The target was a bacterial DUF3024 domain-containing protein. Its site was made mostly of loops, with short stretches of strand and helix, and mixed acidic side chains with aromatic and aliphatic ones.

Target sequence: MNQKKATVKRIPPAVRQQADEIVERFNQDVLSARGNARYVARFKGPYLFLDRQDWDNRKPSPICRLEWTGDMIAWEFAIYKYSKNSYDPDEWMFPGYDHFDGTIEGAMNAGLEAYEP

Starting design, a 94-residue minibinder: PGPPRSPEEYDRRIRRLAREFRRKALAGTFTREEAERRLREGLPGYSPATDPEFRFLSRALLAYIEDLARKRRARAAAQLRAAGLDPEAVARAR

Backbone model:
Amino acid sequence: MNQKKATVKRIPPAVRQQADEIVERFNQDVLSARGNARYVARFKGPYLFLDRQDWDNRKPSPICRLEWTGDMIAWEFAIYKYSKNSYDPDEWMFPGYDHFDGTIEGAMNAGLEAYEP
Amino acid sequence: PGPPRSPEEYDRRIRRLAREFRRKALAGTFTREEAERRLREGLPGYSPATDPEFRFLSRALLAYIEDLARKRRARAAAQLRAAGLDPEAVARAR
Repeated sequence: MNQKKATVKRIPPAVRQQADEIVERFNQDVLSARGNARYVARFKGPYLFLDRQDWDNRKPSPICRLEWTGDMIAWEFAIYKYSKNSYDPDEWMFPGYDHFDGTIEGAMNAGLEAYEP
Repeated sequence: PGPPRSPEEYDRRIRRLAREFRRKALAGTFTREEAERRLREGLPGYSPATDPEFRFLSRALLAYIEDLARKRRARAAAQLRAAGLDPEAVARAR
């Protein structure tokens, strides 16, 4: 039972390490074949922010946010909306929504379709 | 709540329900029956039988959430197998 979103613990250090490894592996295995794009992970509280550096940009742009729920296969997801400059966990009809499966990999695949490099 | 008073309110209600259903799917507590009840309660005056746009959106939403729930269950089962457990036996014990 979830009492509140904020009562789920901060992302544990071991989970942060796993997330970093997943992101780096995705960059190497998936993104190197698609060109010069790489995801960059940022952690704040229960949130994992996935930004992406595409080769035409000077710095990473926000793509999506994951919220830790206690389970590596059950992350909550919010796509970033540039029209609102915010993450929108209520938005579900964006290109690539069906790639999100609760995993960090699913989120990165969804982000590739939603925001093509 | 009454019927949505604008297309914008209708869209907001669908999006809030989608977030709720996604959360339940990821938590392993999603059922189609409950989701259909929530749609009826949250969007009074709308029916798949009488509103083709609602039929399309509710079907697309439920299909998406059911697929997410299926993927979540498959990943949970894979985690159990990686730990040397039988997912079917664990499911029967519940």

Arginines on binder helix 1 faced the target's E76, D90 and E91, while helix 3 ran past its W92, Y97, D101 and I73. All structures and binding effects here came from computation, not measurement. Each step made substitutions in the incumbent, the best binder so far.

With Q79F, the binder was predicted to hold the target more firmly. On helix 3, Q79 had rested against target I73, whereas F79 found no lasting partner. Binder K71 also lost its contacts with target D98 and D101, so the contacts did not explain the gain. Q79F was kept.

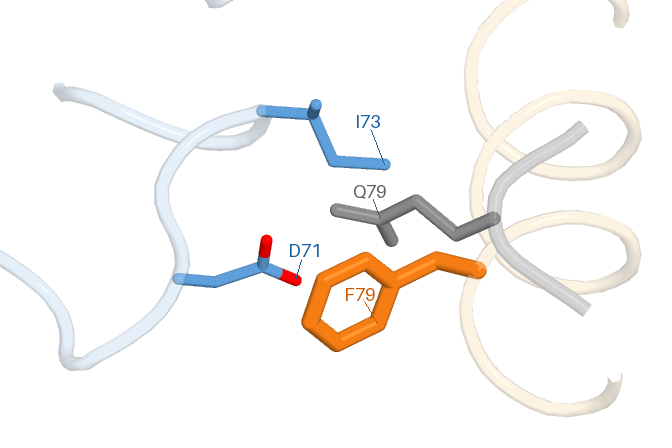
Q79F near target D71 and I73, with the old side chain gray, the new one orange and target residues blue. These views use one predicted model apiece and draw its polar contacts as dashes; some don't hold up in repeat predictions, and the text doesn't count them.

A60K with R72H, both on helix 3, made the binder superior to the incumbent in predicted binding. A60 had only grazed target W92; the longer lysine lay against W92, M93 and Y97. H72 kept the contact with target I73 but gave up arginine's salt bridge to D71. The added packing may have helped, and both substitutions were carried forward.

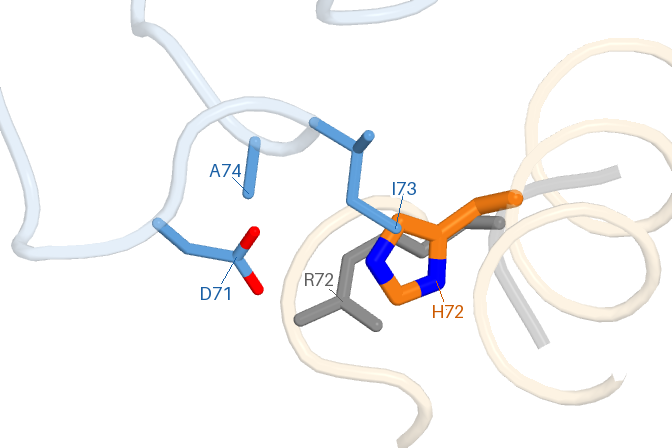
R72H beside target D71, I73 and A74.

The modelled interaction between the target and the R19Y variant suffered badly. On helix 1, R19 had lain against target P89 and D90, forming a salt bridge with the latter. The variant could not be placed reliably, perhaps because tyrosine cannot supply that charge. R19 stayed.

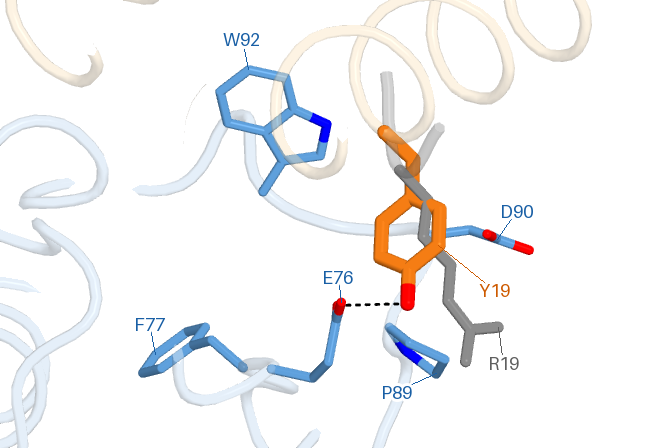
R19Y with target E76, F77, P89, D90 and W92.

Bottom line on R19K with L68F: far poorer predicted binding. No dependable complex emerged. Lysine kept the charge facing target D90 but lacked arginine's reach, while phenylalanine added bulk where L68, on helix 3, had met target D101. Either could have been responsible, and neither was kept.

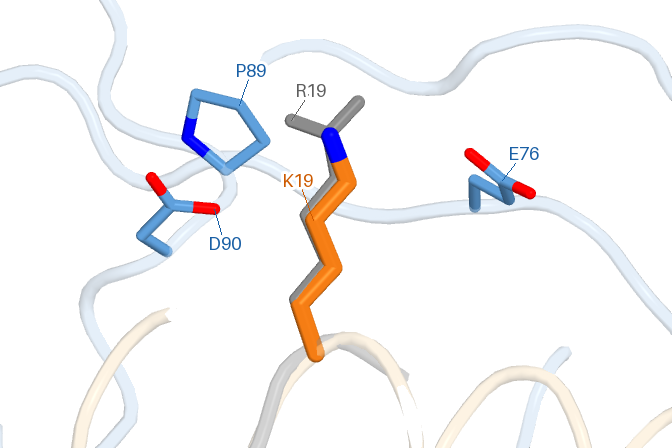
R19K near target E76, P89 and D90.

With K71I and A76L, the binder was expected to hold the target far less firmly. In the incumbent, K71 again hydrogen-bonded to the backbone of target D98, which isoleucine's side chain cannot do, and A76 just brushed target I73. The variant's position was uncertain, and both helix 3 substitutions were dropped.

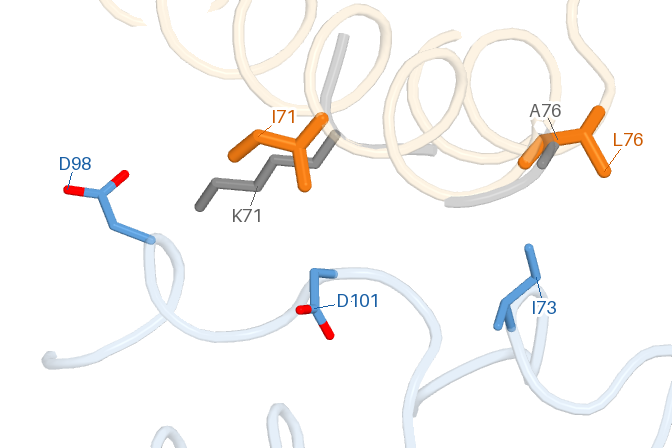
K71I and A76L with target I73, D98 and D101.

Y64F with K71H left the binder far inferior to the incumbent in computed binding. Y64, on helix 3, had nestled against target W92, Y97 and D98. Removing its hydroxyl or shortening binder K71's reach toward D98 might have mattered, but no trustworthy arrangement was found. The incumbent stood.

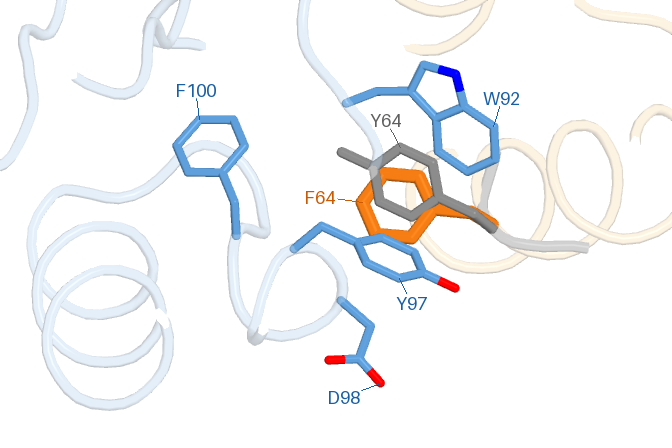
Y64F overlaid on the earlier design's pose, with target W92, Y97, D98 and F100.

The predicted interaction of the variant carrying R22W and L61H suffered severely. On helix 1, R22 had hydrogen-bonded to the backbone of target F77 and P89 and touched F100; on helix 3, L61 had leaned on target W92. Tryptophan probably could not reproduce those bonds, and histidine made a greasy contact more polar. The variant had no clear placement and was discarded.

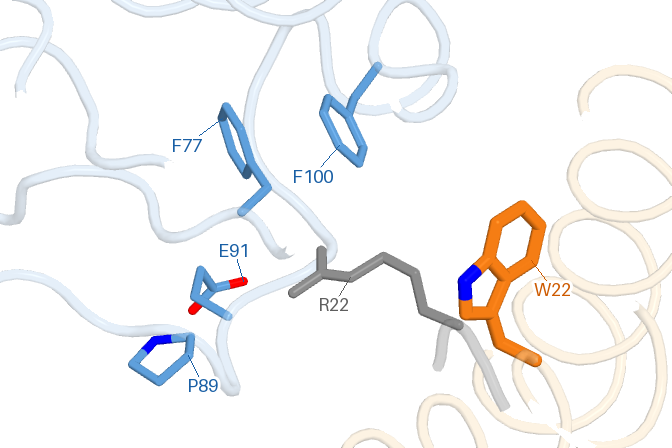
R22W overlaid on the earlier design's pose, with target F77, P89, E91 and F100.

For R19A with K71S, the bottom line was much poorer modelled binding. Alanine removed the charge that paired with target D90, and serine was probably too short to reach the backbone of target D98. The variant's own contacts could not be established, and it was set aside.

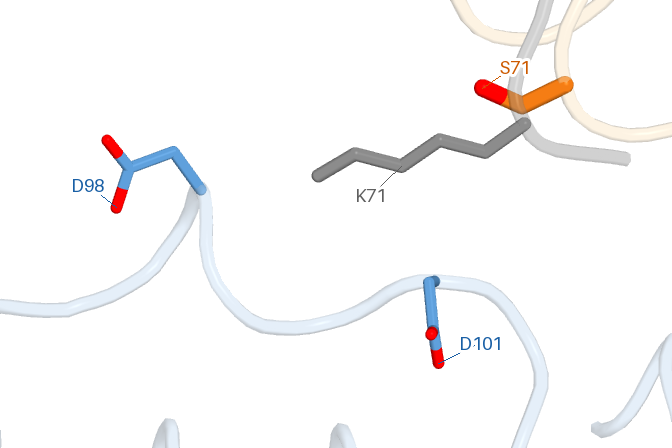
K71S overlaid on the earlier design's pose, with target D98 and D101.

With K60L and L61Y, the binder's predicted hold was much less firm. Both original residues had touched target W92, and K60 also reached M93 and Y97. A branched leucine beside a bulky tyrosine may have fitted this patch poorly, though no reliable complex was available to show it. Both were rejected.

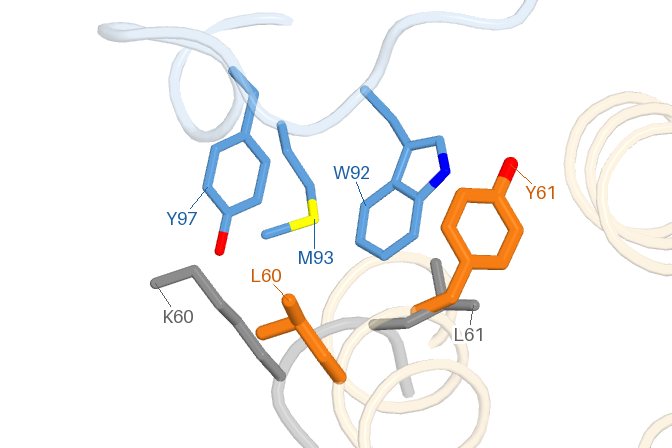
K60L and L61Y beside target W92, M93 and Y97.

R16N with A76I made the binder markedly inferior to the incumbent in expected binding. Asparagine removed the helix 1 charge paired with target D90. Isoleucine, less suited to helices than alanine, added bulk near target I73. The binding geometry was unresolved, and the incumbent remained.

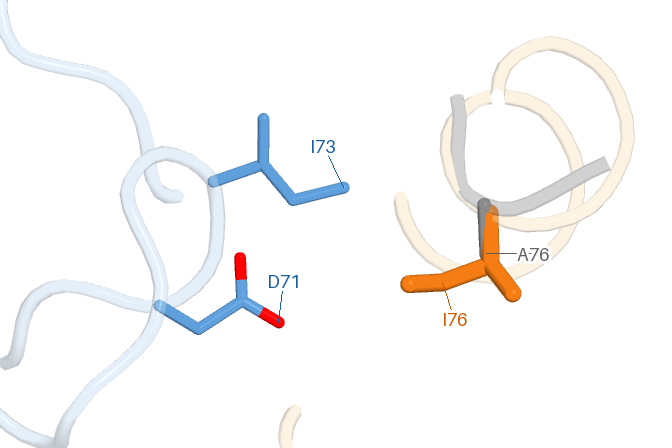
A76I near target D71 and I73.

The computed interaction between the target and the R23H variant suffered. On helix 1, a salt bridge to target E76 became a hydrogen bond. Mostly neutral histidine presumably complemented the carboxylate less well, and R23 was retained.

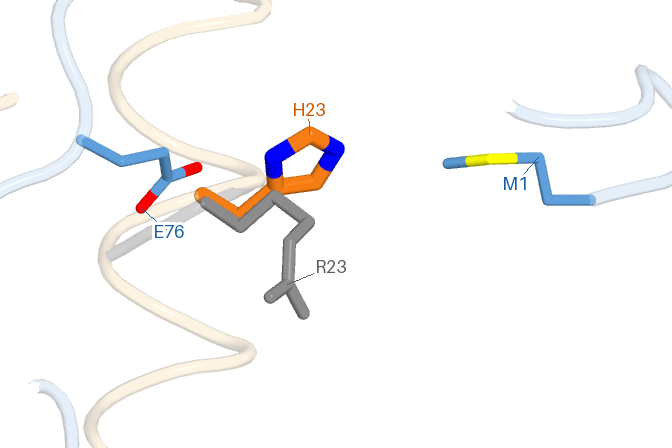
R23H with target M1 and E76.

Bottom line on R22L with H72F: much poorer predicted binding. Leucine's side chain could not donate R22's hydrogen bonds to the backbone of target F77 and P89, and phenylalanine put a larger, nonpolar ring by target I73. With no credible placement, the cause stayed open. Neither was adopted.

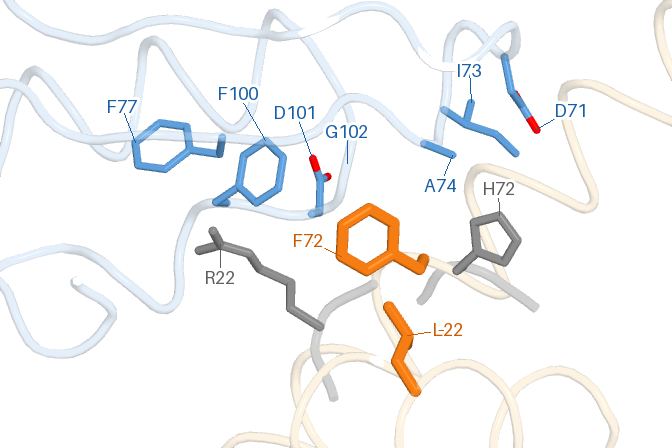
R22L and H72F overlaid on the earlier design's pose, with target residues including I73, F77 and F100.

With G42L and F56E, the binder was modelled as holding the target more firmly. Neither position 42 on helix 2 nor position 56 on helix 3 engaged the target consistently, before or after. Binder R16 lost its salt bridge to target D90, and binder K60 its contact with target W92. The contacts did not explain the gain, though replacing a helical glycine might have steadied the fold. Both entered the incumbent.

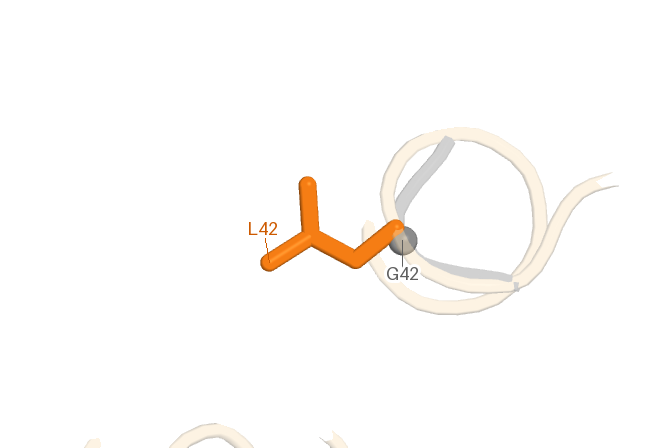
G42L, with no target residue close enough to draw.

R59E left the binder about on par with the incumbent in predicted binding. Neither side chain at this helix 3 position made a lasting target contact, which may explain why reversing the charge mattered little. R59 stayed.

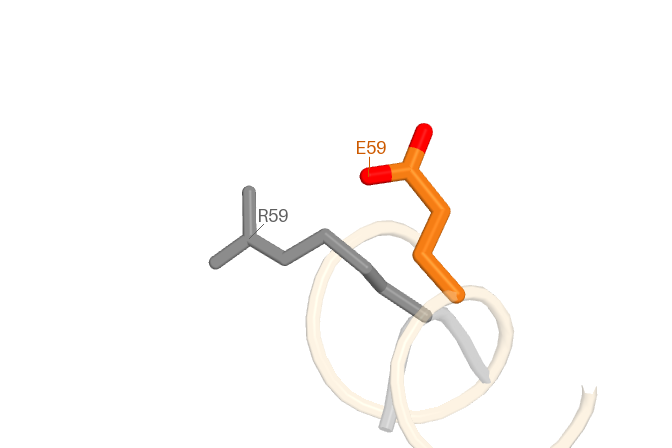
R59E, with no target residue near enough to show.

The modelled interaction between the target and the F79R variant benefited. Where phenylalanine had lacked a partner, arginine formed a salt bridge with target D71 and lay against I73. Its long stem and charged tip seemed to suit an acid beside a hydrophobic residue. This variant became the incumbent.

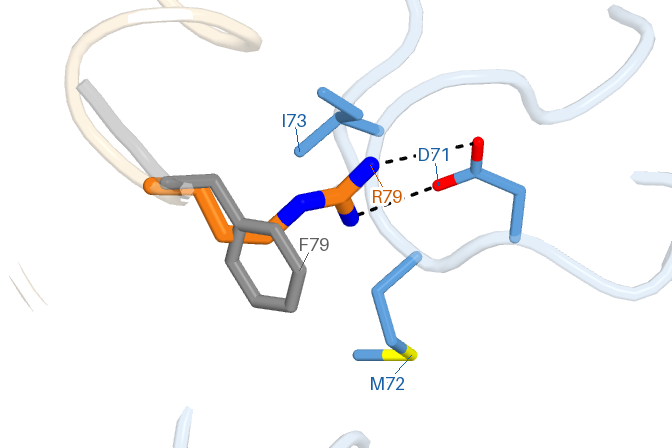
F79R beside target D71, M72 and I73.

For L26W, the bottom line was far poorer computed binding. On helix 1, leucine had touched target A74 and G102; tryptophan also reached W75, E76 and F100. Binder R15 and R22 gained salt bridges to target D88 and E76, respectively, but R22 came away from F100. The large ring may have disturbed the fit despite the added contacts. L26 was kept.

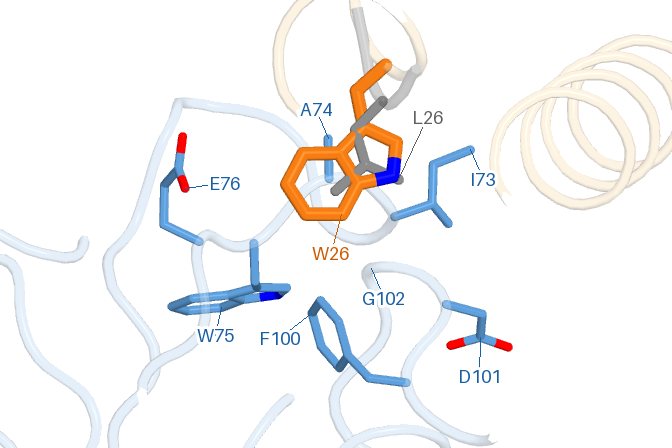
L26W among target residues including A74, W75, E76, F100 and G102.

With L61V and R79H, the binder was predicted to hold the target far less firmly. V61 still met target W92, as binder R15 now did too, but H79 lost arginine's contacts with target D71 and I73. That loss plausibly contributed, although the shorter valine could have as well. Both were dropped.

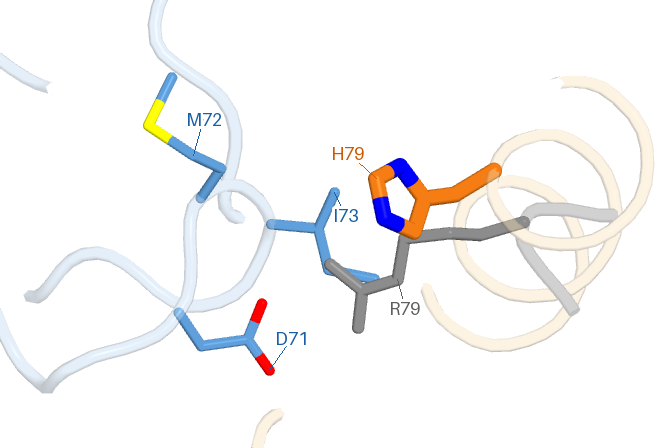
R79H near target D71, M72 and I73.

H72R made the binder inferior to the incumbent in modelled binding. The restored arginine traded contact with target I73 for a salt bridge to D71. Binder K71 regained its hydrogen bond to target D98, while binder L26 left target G102. With binder R79 already paired to D71, the packing may have been worth more than another charge. H72 stayed.

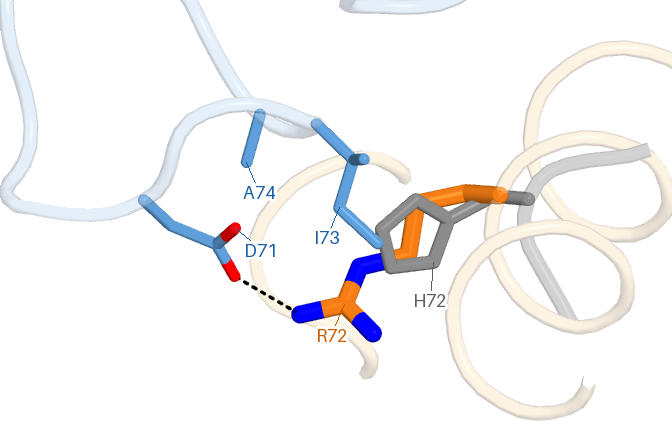
H72R beside target D71, I73 and A74.

The best design overall carried G42L, F56E, A60K, R72H and Q79R. Its predicted binding was far better than the start's, and its interface was modelled with confidence.

Final sequence: PGPPRSPEEYDRRIRRLAREFRRKALAGTFTREEAERRLRELLPGYSPATDPEFRELSRKLLAYIEDLARKHRARAAARLRAAGLDPEAVARAR

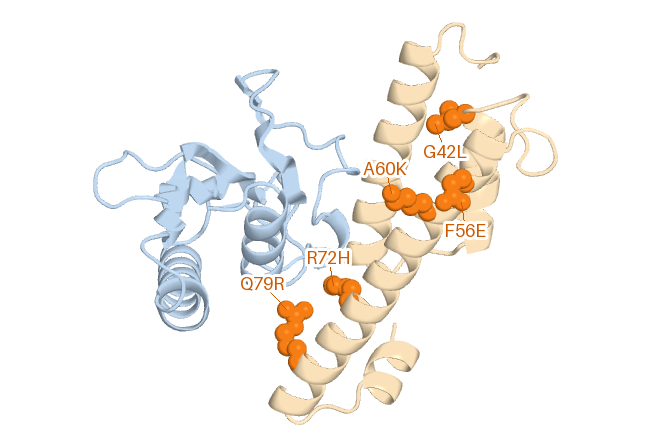
The final complex, with the target pale blue, the binder pale orange and side chains that differ from the start as orange spheres.

The predictions favored a binder that met this target's acids with arginines and covered its hydrophobic patches. On helix 1, that meant R19 at target D90, R22 at the backbone of target F77 and P89, and leucine rather than tryptophan at 26. Arginine also beat histidine at 23, although its contact was absent from the final interface. On helix 3, they favored K60, L61 and Y64 packed around target W92, histidine at 72 against target I73, and arginine at 79 reaching target D71. Binder R15 and R75 paired with target E91 and D101 but were never varied.

The predictions disfavored stripping charge or hydrogen-bond donors from the helix 1 arginines and adding aromatic bulk at binder positions 19, 22, 26, 61 or 68. Among those five, only 19 and 26 were changed alone, so the warning was less certain for the others.